An isoleucine on one of the target's helices sits where the binder's first and third helices come together, and in the starting design it touches both. The target is a TetR transcriptional regulator from Streptococcus criceti, with a Firmicutes-type C-terminal domain, and the binder is a 66-residue minibinder. Every structure and outcome described here is a prediction from a structural model, plausible but not verified by experiment.

The target sequence, which may be a single domain of the protein: MEEACRPVAKDLSHITPAENRLFLNNILHAVDHNRFIIHQLLTSQPASFSAAFHQMIVTTNLEGSHEHGLTIDPASIHIFSGAIVSFVNYWLLDTNLSLEKAQEKLFATIGNLRLT

The starting binder: SVQDLAREIYSALREGDPERAEELLDELEERIEEIRDNSSDAFGSSPVIVLEAIYVHLKEMRKEQQ

Structure prediction before any mutation:
Amino acid sequence: MEEACRPVAKDLSHITPAENRLFLNNILHAVDHNRFIIHQLLTSQPASFSAAFHQMIVTTNLEGSHEHGLTIDPASIHIFSGAIVSFVNYWLLDTNLSLEKAQEKLFATIGNLRLT
Amino acid sequence: SVQDLAREIYSALREGDPERAEELLDELEERIEEIRDNSSDAFGSSPVIVLEAIYVHLKEMRKEQQ
């Protein structure tokens, strides 16, 4: 009963692939909802907006993990964030992918990245 | 809507009306805080992350026009 639960918890704070999927889907949904302004910012000041986006993903996750008793590896969240920002640039500037297809591709690429 | 506010801020900055942009930035910040208060967890706050990125960038655009 309780034995099956013990071996997992002690050495790993867990952010599961399902939780990664939810996070990535919600990020891309928010990007899609604000697509017009984000596209304008990416075309006018791509480096500046991308840096702001990257920093917001990193700082929000590090602060949120602390509040929830999770330890996120800083290197992993920086890589995760960089991948998200790079994908959004690609998605909005170089493709006509629907939100659903974009969500599928992003999760397939980085959805199993271990953040803890 | 946050996108409508953001578009109006962008337009105000492009038209050289930084006082209006600053007023709208204050409204955007308030709106984001309301959204944050209603959706706070590390991974369920994804709309806030995107909205904050837009806000931070528009704020920087405003500063660069001074």

The binder's third helix lays Ile49, Val50, Ala53 and Ile54 on a largely hydrophobic surface that includes target Phe23, Ile27, Phe49, Phe53 and Met56. Its first helix gathers Gln3, Ala6, Arg7 and Tyr10 around that shared isoleucine, target Ile37. Each variant is made from, and compared with, the best design so far, called the template. At the outset this is the starting binder.

If S45Y is tested, it is expected to come out about level with the template. Binder Ser45 lies in a loop and only grazes target Thr60, while the tyrosine reaches target Pro7. Aromatic rings often stack well on proline, but a new contact need not bring a gain, and the serine stays.

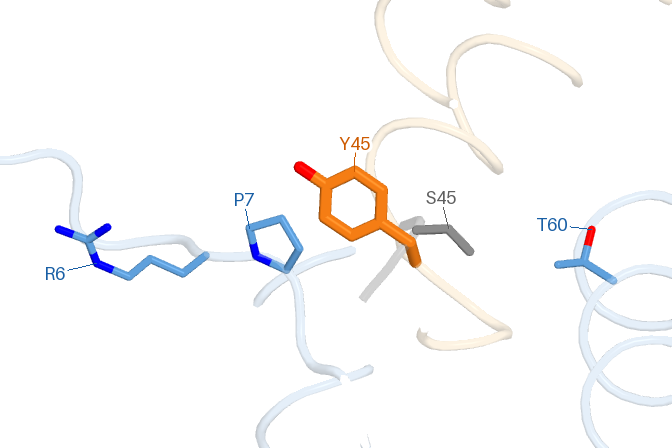
S45Y, with the old side chain in gray, the new one in orange, and target Arg6, Pro7 and Thr60 in blue. These views use one predicted model apiece and draw its polar contacts as dashes; the text counts only contacts that most of the models share.

With E64M in place, the modelled binder appears to roughly match the template. Binder Glu64, near the end of the third helix, just brushes target Gln45, and the methionine finds no stable partner. Trading a charge for a nonpolar chain probably matters little this far toward the edge of the interface.

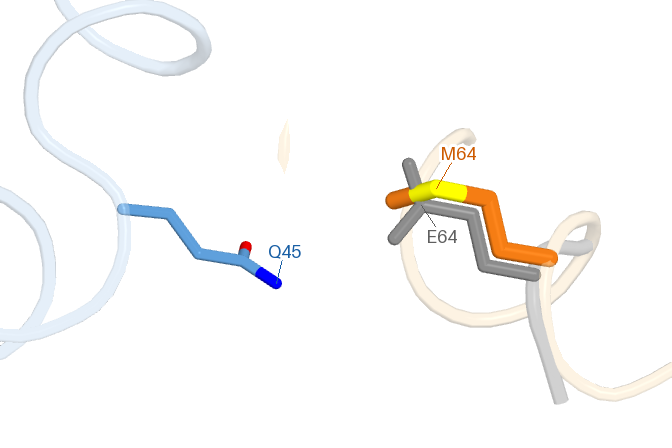
E64M on the binder, shown with target Gln45.

Should E64Y be adopted, the target is predicted to be held about as tightly as before. The tyrosine also gives up the faint contact with target Gln45 and forms no lasting one of its own. Neither a flexible chain nor a ring finds anything to hold here, so the template keeps Glu64.

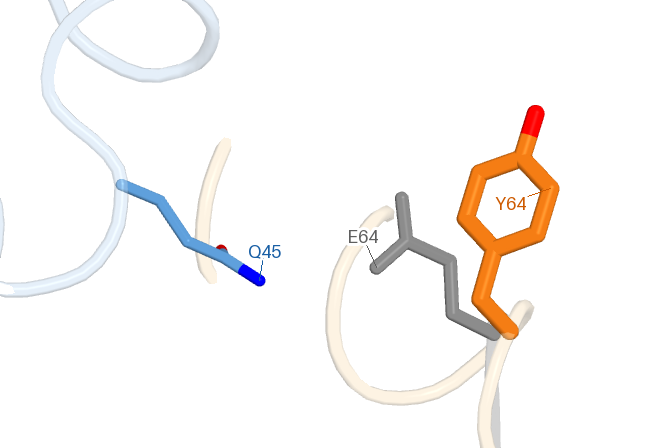
E64Y on the binder, shown with target Gln45.

The A6V form of the binder is predicted to grip the target far less tightly. Position 6, in the first helix, rests against target Ile37 with either side chain. The losses appear a turn away, where binder Gln3 leaves target Asn34 and drops its hydrogen bonds to the backbone of Arg35 and Phe36. The branched valine may wedge the helices apart enough to spoil those bonds.

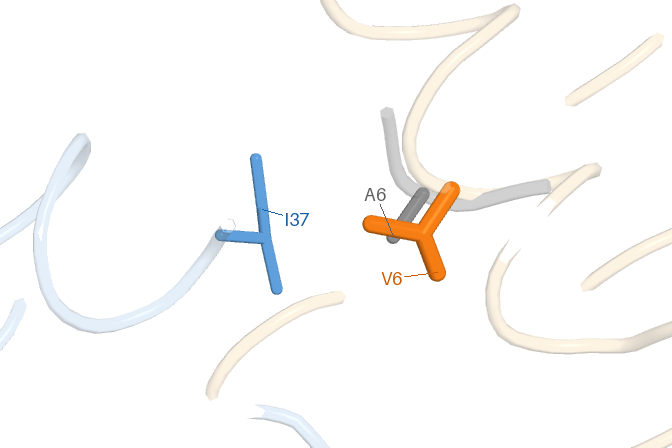
A6V on the binder, beside target Ile37.

If Q3H is tested, it is expected to fall behind the template. From the first helix, binder Gln3 hydrogen-bonds to the backbone of target His33, Arg35, Phe36 and Ile37. Histidine lies against Asn34, Phe36 and Ile37 but keeps only the bond to Ile37. Glutamine's amide can donate and accept hydrogen bonds at the end of a flexible arm, and a rigid ring probably cannot reproduce that geometry. A new contact between binder Ala42 and target His68 does not make up the difference.

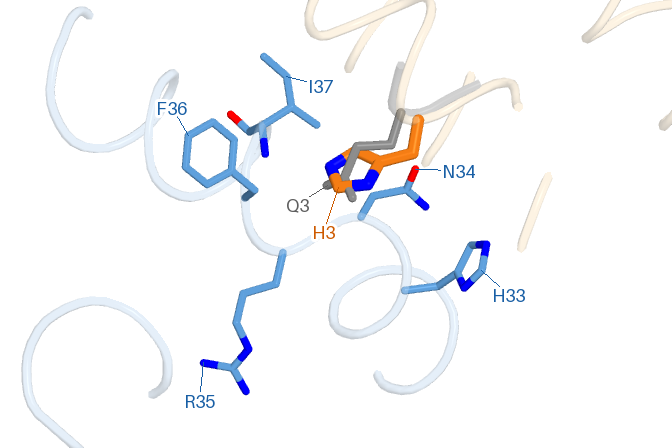
Q3H and the target stretch from His33 to Ile37.

With A53L in place, the modelled binder appears to underperform the template by a wide margin. Binder Ala53, midway along the third helix, fits against target Phe49, Phe53 and Met56. Leucine keeps these neighbours and adds target Ala52, while binder Phe43 and Val56 also gain contacts. However, binder Gln3 loses its bonds to the backbone of target His33, Arg35 and Phe36. Extra bulk in a snug site seems to disturb the fit as far away as the first helix.

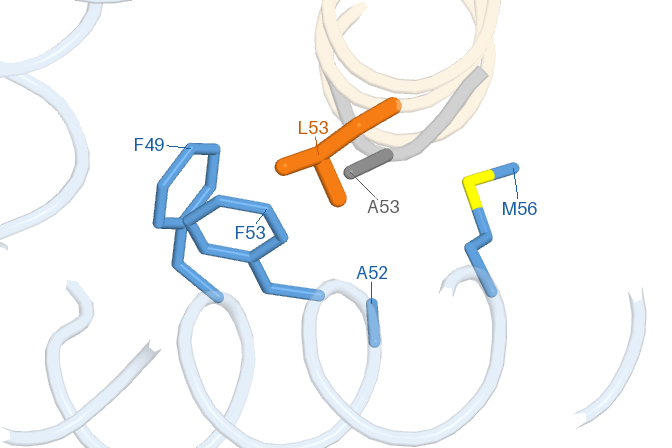
A53L among target Phe49, Ala52, Phe53 and Met56.

Should R7P be adopted, the target is predicted to be held more weakly. Binder Arg7 lies against target Phe36 and Ile37, and proline reaches only Ile37. Binder Gln3 now touches target His33, but loses its bonds to the backbone of His33 and Arg35 and its contact with Asn34. Proline lacks the amide hydrogen that a helix uses for bonding, so it may distort the segment that positions Gln3.

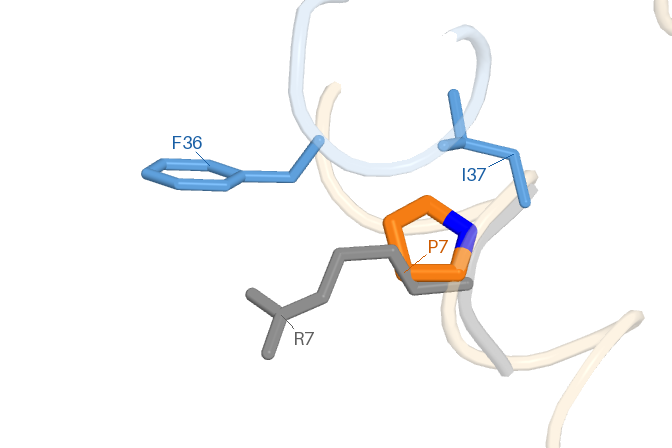
R7P alongside target Phe36 and Ile37.

The I54S form is expected to have a far weaker grip on the target. Binder Ile54, in the third helix, nestles among target Asn34, Ile37, Ile38 and Phe49. With serine there, the binder cannot be placed reliably, so there are no new contacts to interpret. A small polar group would presumably leave this mostly hydrophobic hollow unfilled.

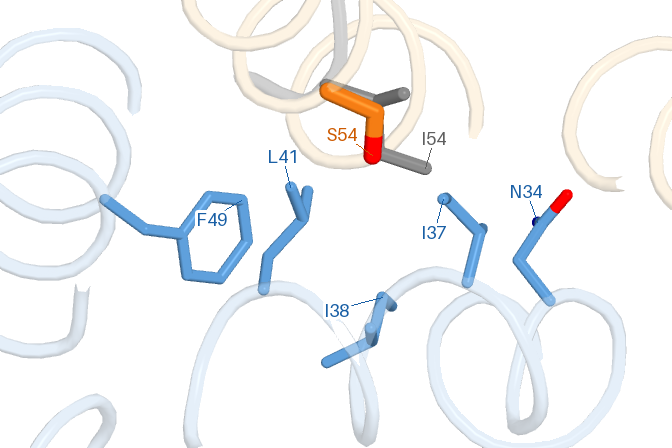
I54S with target Asn34, Ile37, Ile38, Leu41 and Phe49.

If I49Y is tested, the prediction is that it trails the template. Binder Ile49, early in the third helix, spans target Phe23, Ile27, Met56, Ile57 and Thr60. Tyrosine retains only Phe23 and Thr60. Its long, flat ring and polar tip seem a poor match for a recess that a compact aliphatic side chain fills well.

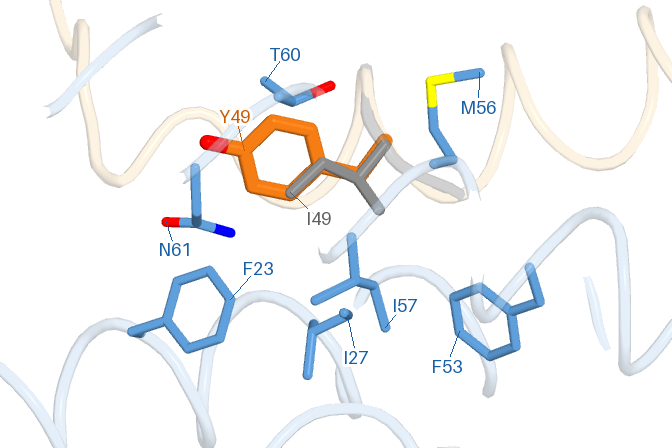
I49Y with nearby target residues, including Phe23, Ile27, Met56, Ile57 and Thr60.

With A53V in place, computed binding falls far short of the template's. Like leucine, valine adds target Ala52 to the alanine's contacts with Phe49, Phe53 and Met56. Binder Gln3 again suffers, this time losing its bonds to the backbone of target Arg35, Phe36 and Ile37. Even a modest enlargement seems too much here, and valine's lower preference for helices may add to the cost.

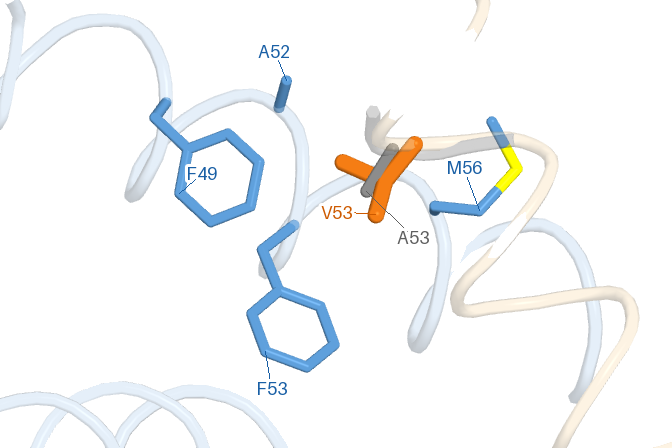
A53V among target Phe49, Ala52, Phe53 and Met56.

Should I54V be adopted, the target is expected to be held about equally tightly. Valine keeps target Phe49 and touches Leu41 in place of Asn34, Ile37 and Ile38. Elsewhere, binder Phe43 gains target Gly64 and binder Ala53 loses target Phe49. Set beside the serine variant, this suggests that position 54 needs hydrophobic bulk more than one exact set of neighbours. The template retains isoleucine.

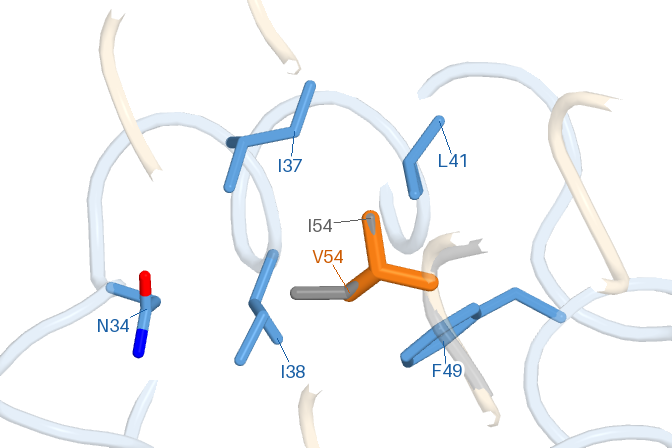
I54V with target Asn34, Ile37, Ile38, Leu41 and Phe49.

The V50K form is predicted to grip the target much less tightly. Binder Val50 points from the third helix into a nonpolar pocket formed by target Ile27, Ala30, Val31 and Phe53. With lysine, no trustworthy arrangement of the complex emerges. The likely difficulty is a long side chain whose charge would have to shed its water with no acidic partner in the pocket.

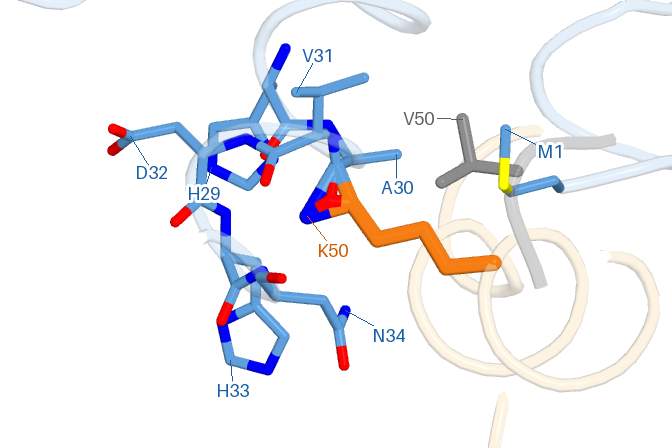
V50K with target Met1 and the stretch from His29 to Asn34.

If A6L is tested, it is expected to finish behind the template. Where the alanine rests on target Ile37, leucine only skims Ile37 and Asn34. Binder Gln3 loses the same contact and backbone bonds as it does with A6V. The predicted penalty is smaller than for valine, so size alone cannot explain both results. Leucine's greater flexibility and better fit to a helix may soften the crowding.

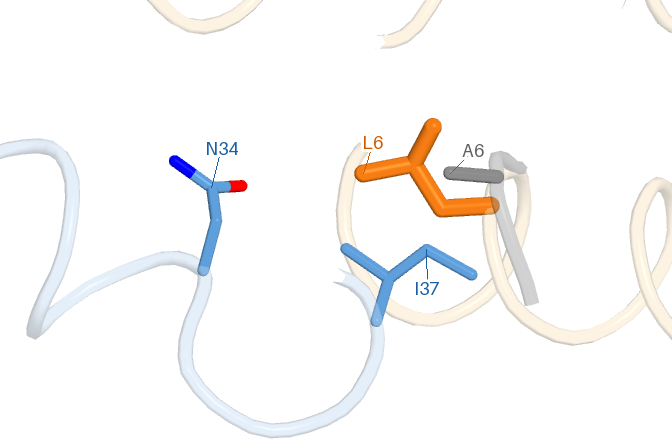
A6L beside target Asn34 and Ile37.

With S46L in place, the modelled binder appears weaker than the template. Binder Ser46, at the start of the third helix, sits against target Asn26 and Ile27. Leucine keeps Asn26 and exchanges Ile27 for Phe23, and the binder shifts on the target. That movement suggests the larger side chain is accommodated at the expense of the overall fit.

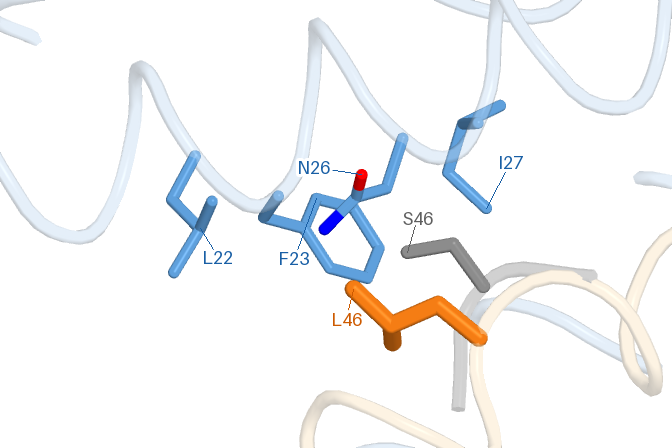
S46L with target Leu22, Phe23, Asn26 and Ile27.

Should R7T be adopted, the target is predicted to be held more tightly. Threonine keeps the arginine's contact with target Phe36 and lets go of Ile37. Binder Phe43 gains target Gly64, while binder Ile54 loses target Ile37. These contacts do not clearly explain the gain, although a short side chain may give up less freedom on binding than arginine does, without proline's disruption of the helix. This variant becomes the template.

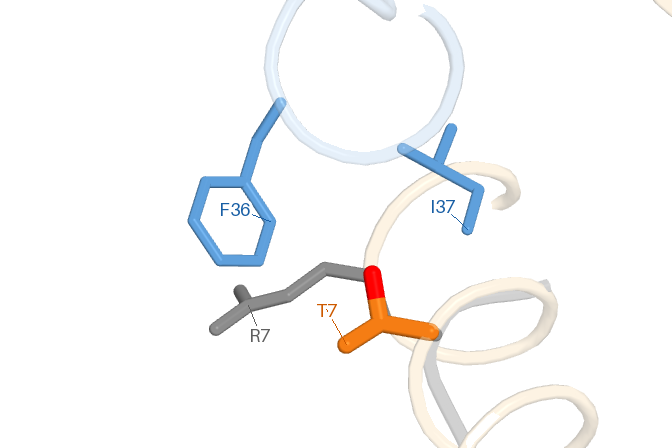
R7T alongside target Phe36 and Ile37.

The Y10H form is predicted to grip the target more tightly than the template carrying R7T. In that template, Tyr10 of the first helix lies against target Ile37, Gln40 and Leu41 and hydrogen-bonds to Ser44. Histidine stays against Ile37 and Leu41 but bonds to Gln40 and Gln45 instead. Its smaller ring seems to suit this boundary, offering a flat face to the nonpolar residues and nitrogens to the glutamines. The mutation joins R7T in the template.

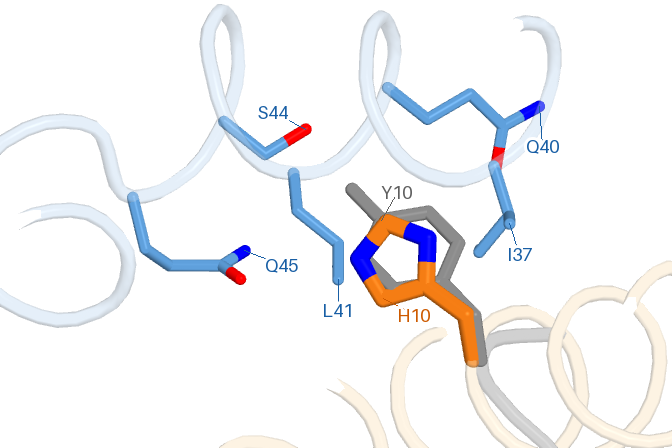
Y10H with target Ile37, Gln40, Leu41, Ser44 and Gln45.

If E52N is tested, it is expected to run roughly even with the template. Both glutamate and asparagine lean from the third helix onto target Met56, which suggests that the charge contributes little. Binder Ile54 regains target Ile37, while binder Phe43 loses target Gly64 and His68. These shifts may offset each other, and Glu52 stays.

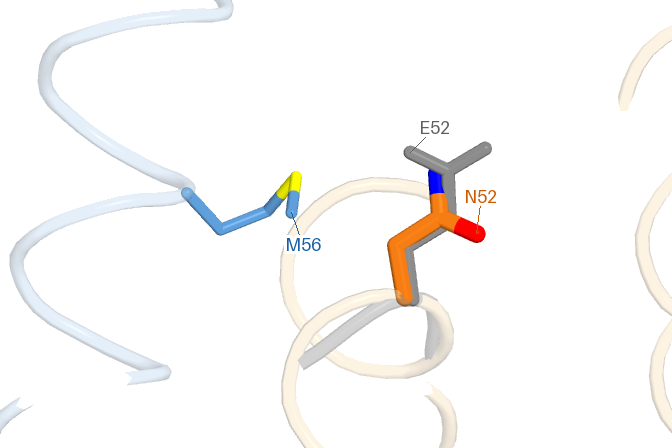
E52N on the binder, beside target Met56.

With S45I in place, the modelled binder appears to do about as well as the template. Neither serine nor isoleucine makes a persistent target contact from this loop position, and binder Phe43 loses target His68 with no evident cost. As with tyrosine, a larger, more hydrophobic side chain brings no benefit here, and the mutation is not carried forward.

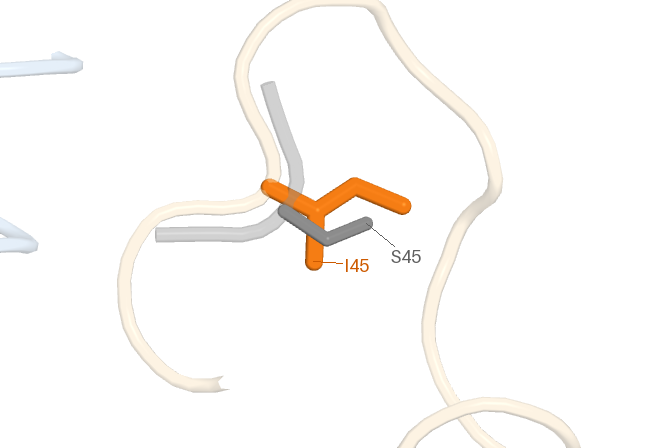
S45I on the binder, with no target residue near enough to be drawn.

The best design overall is R7T+Y10H, which has a confidently modelled interface and is predicted to bind better than the starting binder. Its sequence: SVQDLATEIHSALREGDPERAEELLDELEERIEEIRDNSSDAFGSSPVIVLEAIYVHLKEMRKEQQ

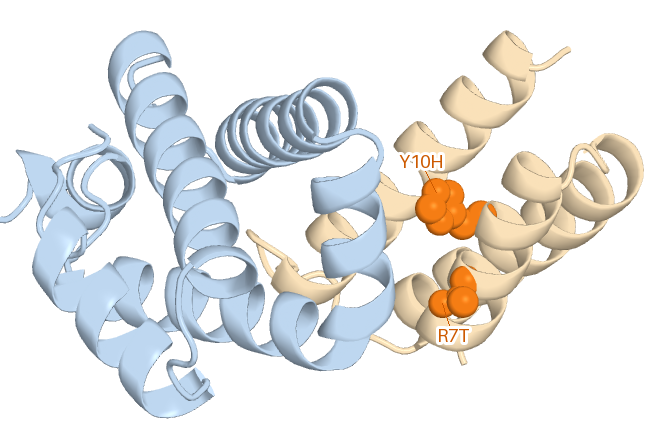
The final complex, with the target in pale blue, the binder in pale orange, and the side chains changed by R7T+Y10H as orange spheres.

For this target, the predictions favor a helix that presents compact aliphatic side chains to the hydrophobic surface. Binder Ile49 spans the recess between target Phe23 and Met56, Val50 fills the pocket by target Ile27 and Val31, and isoleucine or valine at position 54 meets target Phe49. Small residues matter too: alanine is preferred at binder positions 6 and 53, and serine over leucine at 46. Binder Phe43 in the loop and His57 near target Gln45 extend the interface, though no variant tests them directly.

On the binder's first helix, the predictions favor Gln3 for bonding to the target backbone from Arg35 to Ile37, Thr7 against target Phe36, and His10 for reaching target Gln40 and Gln45. Binder positions 45, 52 and 64 appear indifferent to the substitutions tried. The changes to avoid are a ring at 3 or 49, a long charged side chain at 50, a small polar one at 54, proline at 7, and added bulk at 6 or 53, which in every modelled case comes with the loss of hydrogen bonds from Gln3.